The target was a pentapeptide repeat-containing protein from Agromyces atrinae.

Target sequence: MTNRRTAPPTRSPRLSPVRLEGLTAGDALDIESGAHLDGFELDALTLDSIELASANLSECRLASITAIDVDLAGARISDSVIERWNVPVLAARRSTWRDVEVRDSRIGSAEFYGSEVRSVLFENCKLGFVNLRGATFTDIRFVDCTIDELDLGQATVSRLAFERTSVDQIELAGATLEHTDLRGARLAVVNGVDRLRGTIVTPEQLSLLAPLIAANLGIDVDD

Starting minibinder sequence: SEEEIRKAVRRVYKLLMALYKYGGSEEEAREIAEELVEAADYVIEDLGFEPLLRFRDSFRNFLSLSEEEKKEVARSFRKFVDEV

Modelled complex:
Amino acid sequence: MTNRRTAPPTRSPRLSPVRLEGLTAGDALDIESGAHLDGFELDALTLDSIELASANLSECRLASITAIDVDLAGARISDSVIERWNVPVLAARRSTWRDVEVRDSRIGSAEFYGSEVRSVLFENCKLGFVNLRGATFTDIRFVDCTIDELDLGQATVSRLAFERTSVDQIELAGATLEHTDLRGARLAVVNGVDRLRGTIVTPEQLSLLAPLIAANLGIDVDD
Amino acid sequence: SEEEIRKAVRRVYKLLMALYKYGGSEEEAREIAEELVEAADYVIEDLGFEPLLRFRDSFRNFLSLSEEEKKEVARSFRKFVDEV
């Protein structure tokens, strides 16, 4: 008897390059909760706080931003570029992100609880704690990043990939993953190994995971 | 009040994250570290929120910690803040 098993279609993240032309130069006066910014460039701002809760940002460049916190809770961000941010706390709970590039940035805590994040590139970023609990995370790529903790607890993830990226700790408890390519991630700690369905790993990564998988299955490993 | 404590603890968190992923000058880092200690002491002493005491020494010595120690302090405090 032959076991007919077809692998699910392997799907790499689908990312569209963001192309920005003819931007209007904005400044701190354009920043307010509920703002509608279309085709704006906010560049070289240093503020205590950036308040953009419930804002709608479309075709924007947000460059060279230093702020203790950026509030994007409930905001919509599309077709935009974020670059050279130095932001200890990014509050983006229940926000919607689509076709965004995040580049050359440092973020201490990025809070995406309950958010819908689609078609986003993170490149050359240093990220502390990335909270994606309860989020939908689709078509995402991390390239040349460091991530201290990636929390995907109870998240729905489809088409996620890493290239030359370290992830010190990844949390998978309650997650639903498909087409999640971990091969480009240097992983140190993995929690929730019972949720690894839908991932792709290297043989080296499998060796790292083997004790955790064995423990999860009740396999006692001694001498 | 609980809201006052929660807001003050969140301010301590923002200052700690500023030091944790800091990329600027040493002088500015020392200024942020002093502000972190002052904010934590306000919560402990003025608001009487004693559960924050366990972090006081770590905050006072934060800049001299190794990178792994800084990460563990930051992780522990993040979890603490989620419970407040």

The structures and binding effects described here are model predictions, and experiments might show otherwise.

The first mutant combined Lys14Arg, Ala18Tyr and Lys71Asn, and predicted affinity fell sharply. In the starting design, binder Lys14 and Lys71 formed salt bridges with target Asp69 and Asp168, respectively, while binder Ala18 rested against target Pro88. The mutant could not be placed reliably on the target. Lost charge or added bulk may have contributed, and the starting design remained the current lead.

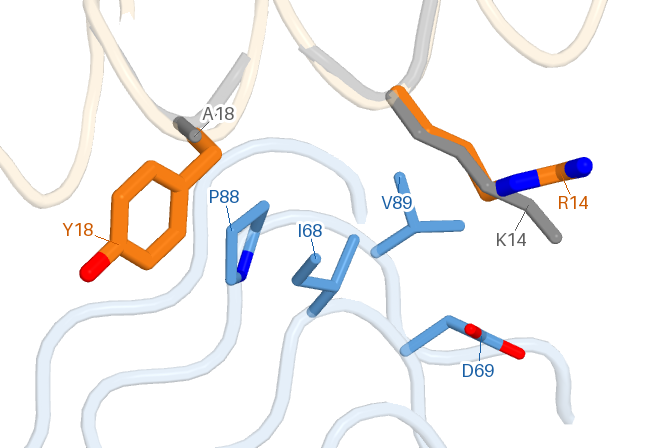
Lys14Arg and Ala18Tyr are overlaid on the starting pose, with old side chains gray, new ones orange, and target Ile68, Asp69, Pro88 and Val89 blue. The close-ups each come from a single predicted structure, whose polar contacts are dashed; some don't hold up in repeat predictions, and the text doesn't count them.

Together, Arg10Gln, Ala18Leu and Tyr20Met were predicted to impair binding severely. Binder Arg10 had no lasting contact, but binder Tyr20 lay against target Phe129 and hydrogen-bonded to target Asp148. Methionine offers neither the ring nor the hydroxyl, a plausible cost, although no dependable pose emerged and the edits could not be judged separately.

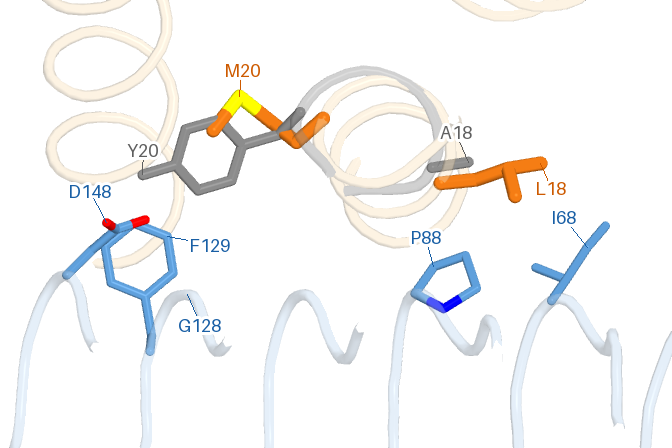
Tyr20Met and Ala18Leu are overlaid on the starting pose near target Pro88, Phe129 and Asp148.

With Met17Asn, Tyr20Arg and Ala74Ile, predicted affinity fell far below that of the current lead. Met17, on the binder's first helix, had stretched across target Pro88, Val89, Ser109 and Phe129, and binder Tyr20 and Ala74 also met that phenylalanine. Polar replacements may have suited this largely nonpolar patch poorly, or isoleucine may have crowded it, but the new contacts were uncertain.

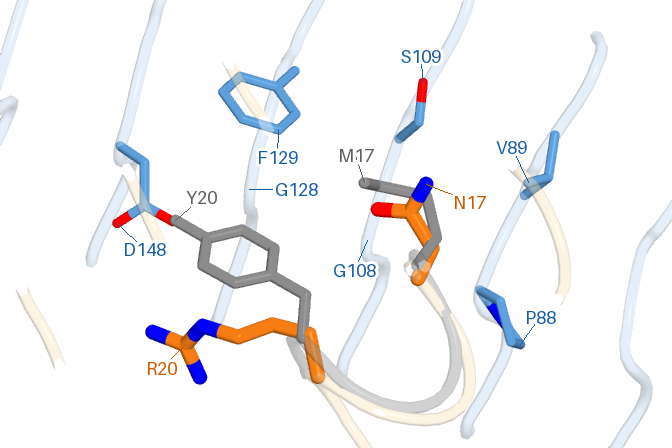
Met17Asn and Tyr20Arg are superimposed on the starting pose beside target Pro88, Val89, Phe129 and Asp148.

Ala18Lys alone was predicted to impair binding greatly. It replaced the methyl group facing target Pro88 with a long, charged chain, and the binder's position became uncertain. One possible reason is that a positive charge was unwelcome beside a nonpolar ring, particularly between the binder's own Lys14 and Lys21.

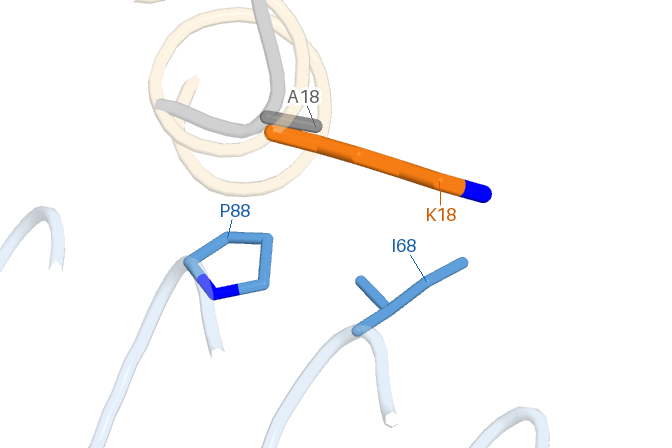
Ala18Lys is overlaid on the starting pose next to target Ile68 and Pro88.

A mutant carrying Ala18Tyr, Gly23Gln and Lys71Arg showed a large fall in predicted affinity. Gly23, in a binder loop, had only grazed target Arg106, and arginine preserved the charge that had faced target Asp168. A rigid tyrosine ring beside target Pro88 was therefore a reasonable suspect, though it was never tested alone and no reliable complex was obtained.

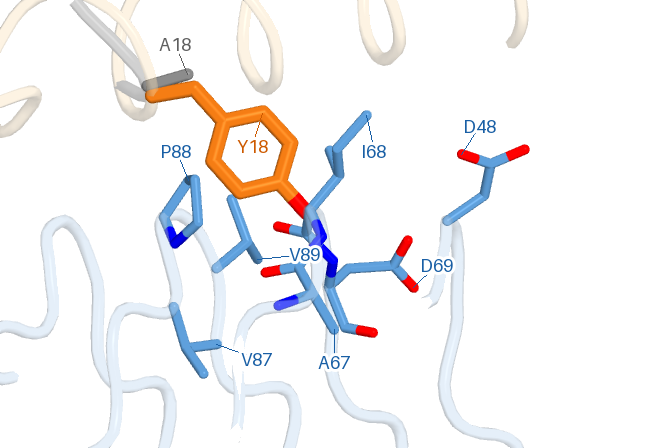
Ala18Tyr is set on the starting pose among target Ile68, Asp69, Val87 and Pro88.

The edits Met17Glu, Ala18Val and Lys21Glu were predicted to impair binding heavily. Binder Lys21 had touched target Gly108 and paired with target Asp148. Reversing its charge could have turned attraction into repulsion, while glutamate at binder position 17 would be costly to bury where methionine had sat. Neither idea could be checked against a trustworthy pose.

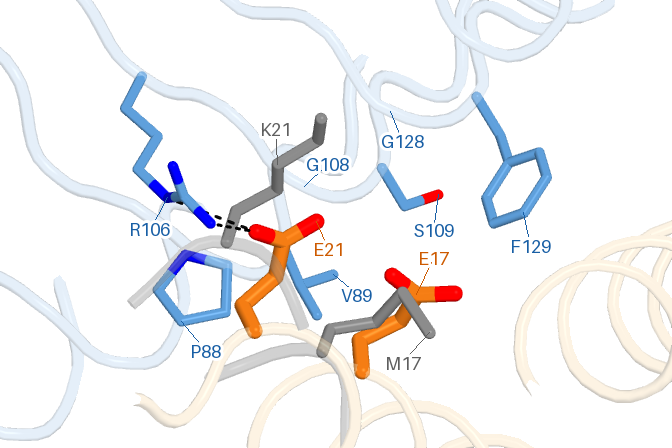
Lys21Glu and Met17Glu appear with target Pro88, Val89, Arg106, Gly108 and Phe129.

Arg75Leu, on the binder's fourth helix, made predicted affinity fall steeply. The arginine had both leaned on target Phe129 and formed a salt bridge with target Glu149. Leucine retained nonpolar surface but could not pair with a carboxylate, which may explain why the mutant found no well-defined placement.

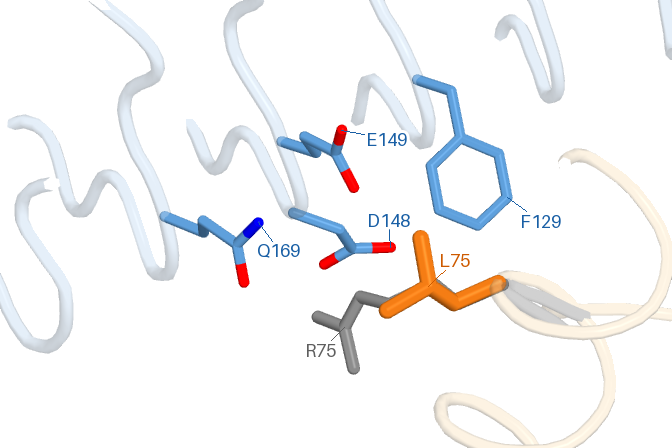
Arg75Leu is overlaid on the starting pose near target Phe129, Asp148, Glu149 and Gln169.

At the same position, Arg75Tyr was predicted to impair binding severely. Tyrosine could in principle stack on target Phe129 and donate a hydrogen bond to target Glu149, yet no convincing arrangement appeared. Taken with the leucine result, this suggested that the site favored arginine's positive charge and flexible reach.

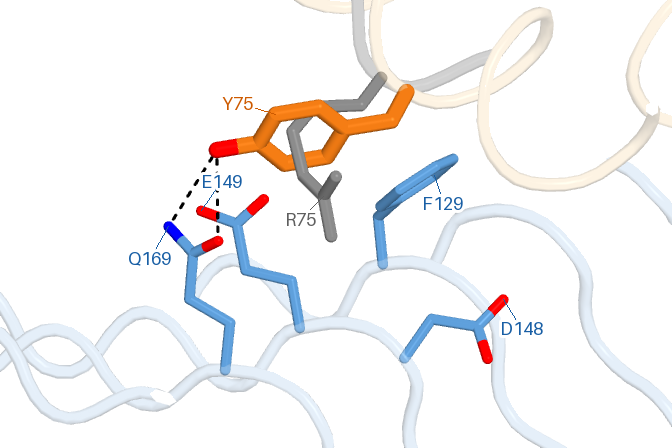
Arg75Tyr is shown with target Phe129, Asp148, Glu149 and Gln169.

For Lys14Val, predicted affinity fell by a wide margin. The binder's lysine had run alongside target Ile68 and Val89, with its amino group paired to target Asp69. Valine is short, uncharged and less favorable in a helix, any of which could have mattered. Its own contacts could not be established.

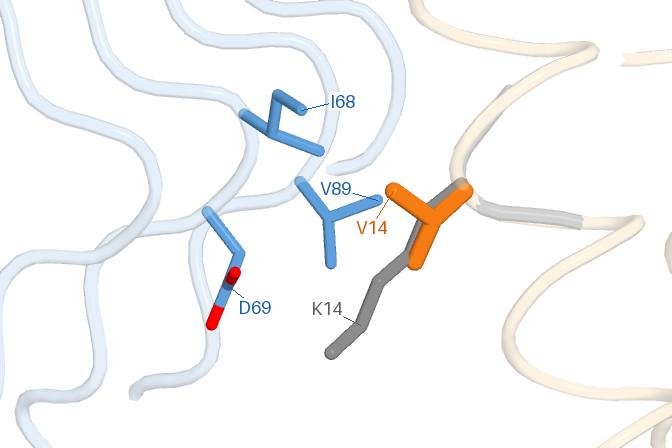
Lys14Val is superimposed on the starting pose beside target Ile68, Asp69 and Val89.

The combination of Tyr22Phe, Lys71His and Arg78Ser was predicted to impair binding greatly. Binder Tyr22 had only brushed target Arg106, whereas binder Lys71 and Arg78 had paired with target Asp168 and Glu149. The mutant's pose was unresolved, but losing the charge and packing of those two long side chains seemed a likelier cause than losing the loop's hydroxyl.

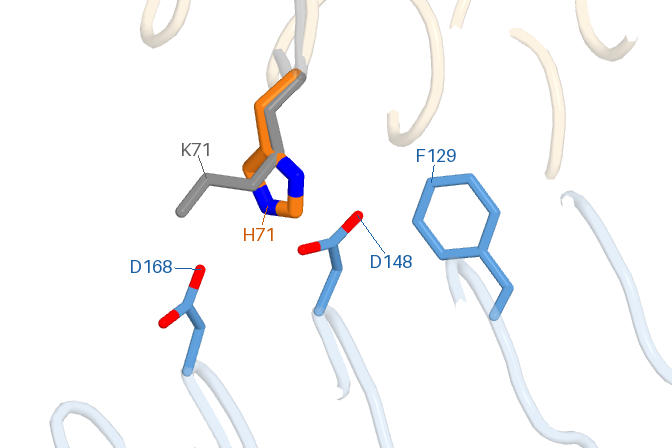
Lys71His is set on the starting pose near target Phe129, Asp148 and Asp168.

Tyr20Trp, Arg75His and Arg78Trp together left predicted affinity about the same. The original side chains had all gathered around target Phe129, but the mutant docked differently. Binder Trp20 now met target Ile68, Asp69 and Val89; binder His75 met target Ile68; and binder Trp78 covered target Pro88, Arg106 and Gly108. The new packing may have offset the lost interactions, so the result said little about these edits in the original pose. They were not carried forward.

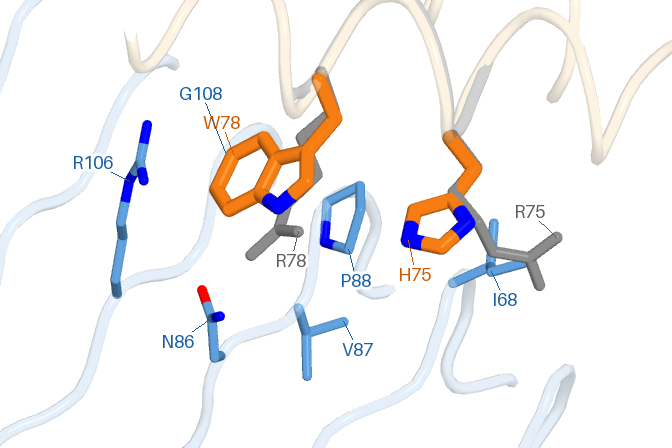
Arg78Trp and Arg75His appear near target Ile68, Pro88, Arg106 and Gly108, with the old binder overlaid on the new pose.

When Lys14Arg, Met17Phe and Gly23Gln were combined, predicted affinity fell drastically. Arginine kept the charge opposite target Asp69, but a stiff phenyl ring may have fitted less easily than flexible methionine among target Pro88, Val89 and Phe129. With the mutant's placement in doubt, no single edit could be blamed.

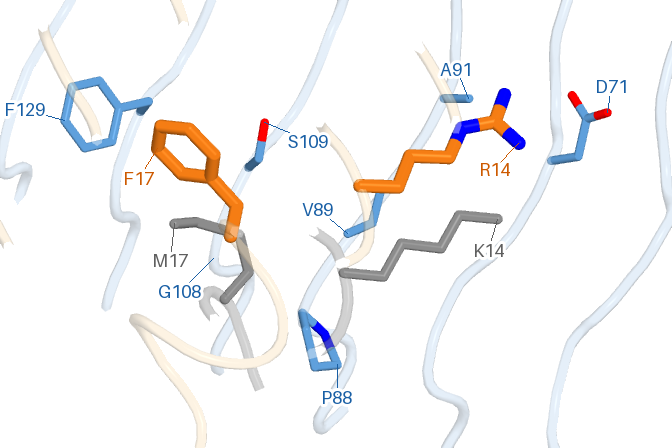
Met17Phe and Lys14Arg are shown with target Asp71, Pro88, Val89, Ser109 and Phe129.

Ala18Gln was predicted to leave binding essentially unchanged. Glutamine kept the contact with target Pro88 and reached target Ile68, while packing was lost between binder Tyr13 and target Ser109 and between binder Lys71 and target Asp148. Gains and losses may have cancelled, and the edit was not kept. Since a longer neutral chain was tolerated, size alone was unlikely to explain the Ala18Lys result.

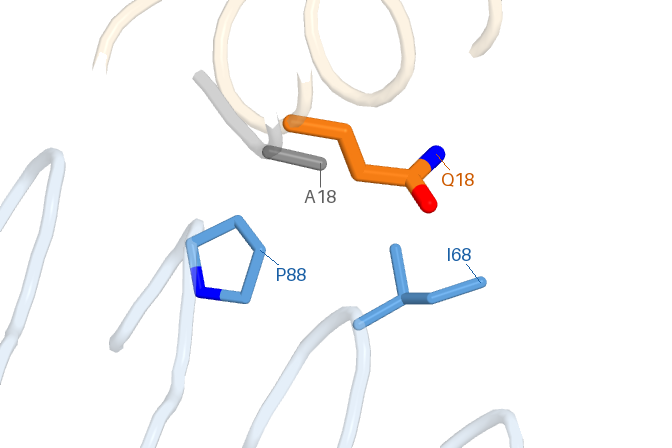
Ala18Gln is shown beside target Ile68 and Pro88.

Lys21Met was predicted to improve binding. The binder gave up its salt bridge to target Asp148, but where lysine had packed only against target Gly108, methionine also reached Val87, Pro88, Arg106 and Ile107, and a backbone hydrogen bond formed with target Arg106. This broader fit probably outweighed the ion pair, whose benefit can be modest at a surface exposed to water. The mutant became the current lead.

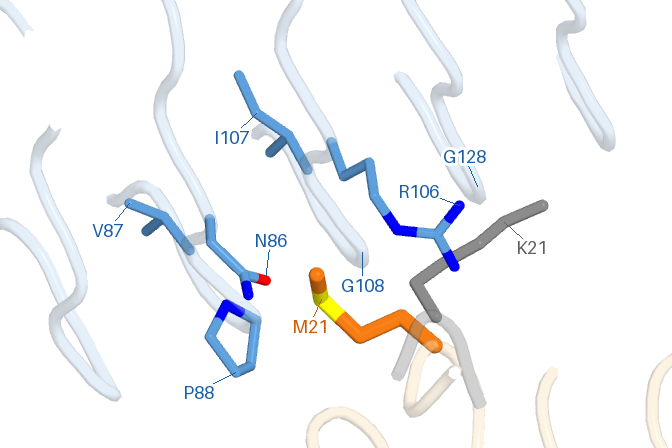
Lys21Met appears among target Val87, Pro88, Arg106, Ile107 and Gly108.

Added to the current lead, Tyr13Leu left predicted affinity roughly level. The binder's tyrosine had rested on target Val89 and Ser109 and hydrogen-bonded to the serine, whereas leucine made no persistent contact. Those interactions apparently contributed little on balance. The current lead kept its tyrosine.

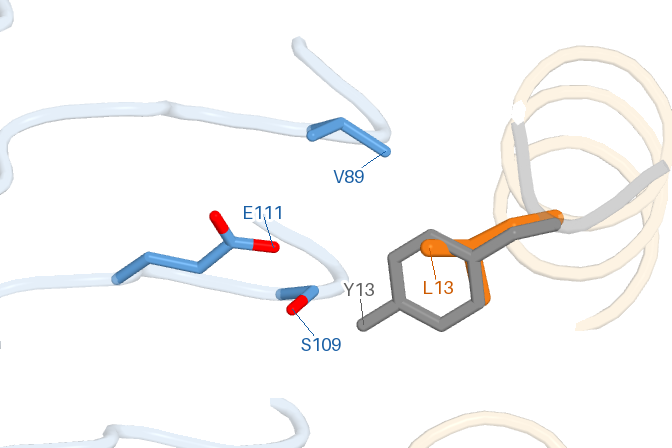
Tyr13Leu is shown near target Val89, Ser109 and Glu111.

With Tyr13Leu, Gly23Glu and Arg78Phe, predicted affinity rose, and this mutant became the current lead. Binder Glu23 formed salt bridges with target Arg106 and Lys126, where glycine had made only a glancing contact. Binder Arg78, which in the Lys21Met mutant paired with target Glu111 and leaned on Phe129, gave way to a ring lying against target Ser109, Phe129 and Asn131. Nearby, binder Lys71 gained packing with target Phe129, binder Arg75 with target Glu149, and binder Lys79 formed a salt bridge to that glutamate. Binder Leu13 only skimmed target Val89 and Ser109. As it had been neutral alone, the gain probably came from one or both of the other edits, though their shares could not be separated.

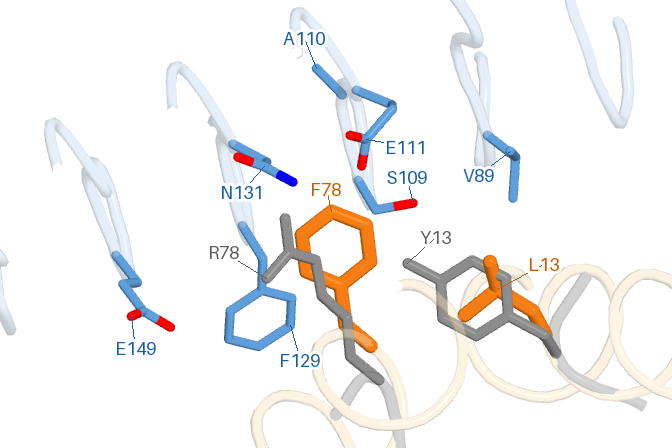
Arg78Phe and Tyr13Leu appear with target Val89, Ser109, Glu111, Phe129 and Asn131.

This last mutant, carrying Tyr13Leu, Lys21Met, Gly23Glu and Arg78Phe, was the best design overall, with a confidently modelled interface and a predicted affinity far above that of the starting design.

Final minibinder sequence: SEEEIRKAVRRVLKLLMALYMYEGSEEEAREIAEELVEAADYVIEDLGFEPLLRFRDSFRNFLSLSEEEKKEVARSFFKFVDEV

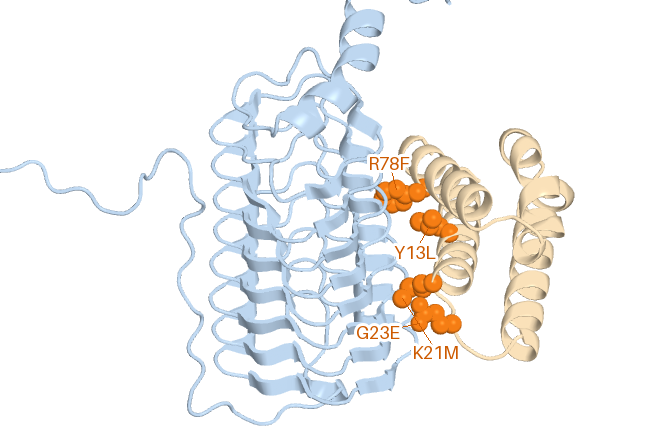
The whole final complex is shown with the target pale blue, the binder pale orange, and side chains that differ from the start as orange spheres.

The predictions favored a binder that covered target Pro88, Val89 and Phe129 with nonpolar side chains and matched the charges around them. At the center, this meant flexible methionines at binder positions 17 and 21, aromatic rings at 20 and 78, and alanines at 18 and 74, with glutamine also tolerated at 18. At the rim, binder Lys14, Lys71, Arg75 and Lys79 met target Asp69, Asp168, Glu149 and Asp151, binder Tyr20 hydrogen-bonded to target Asp148, and binder Glu23 faced target Arg106 and Lys126. Binder position 13 appeared to matter little. Binder Asp82 remained close to target Glu111, a possible repulsion that went untested.

Single edits gave the clearest warnings: in this pose, the predictions disfavored replacing the long, positive side chains at binder positions 14 and 75 with uncharged ones, or putting lysine at 18. Polar or aromatic residues at 17, bulky hydrophobic ones at 18 and an acid at 21 also accompanied large predicted losses, but only alongside other edits, so the case against them was less certain.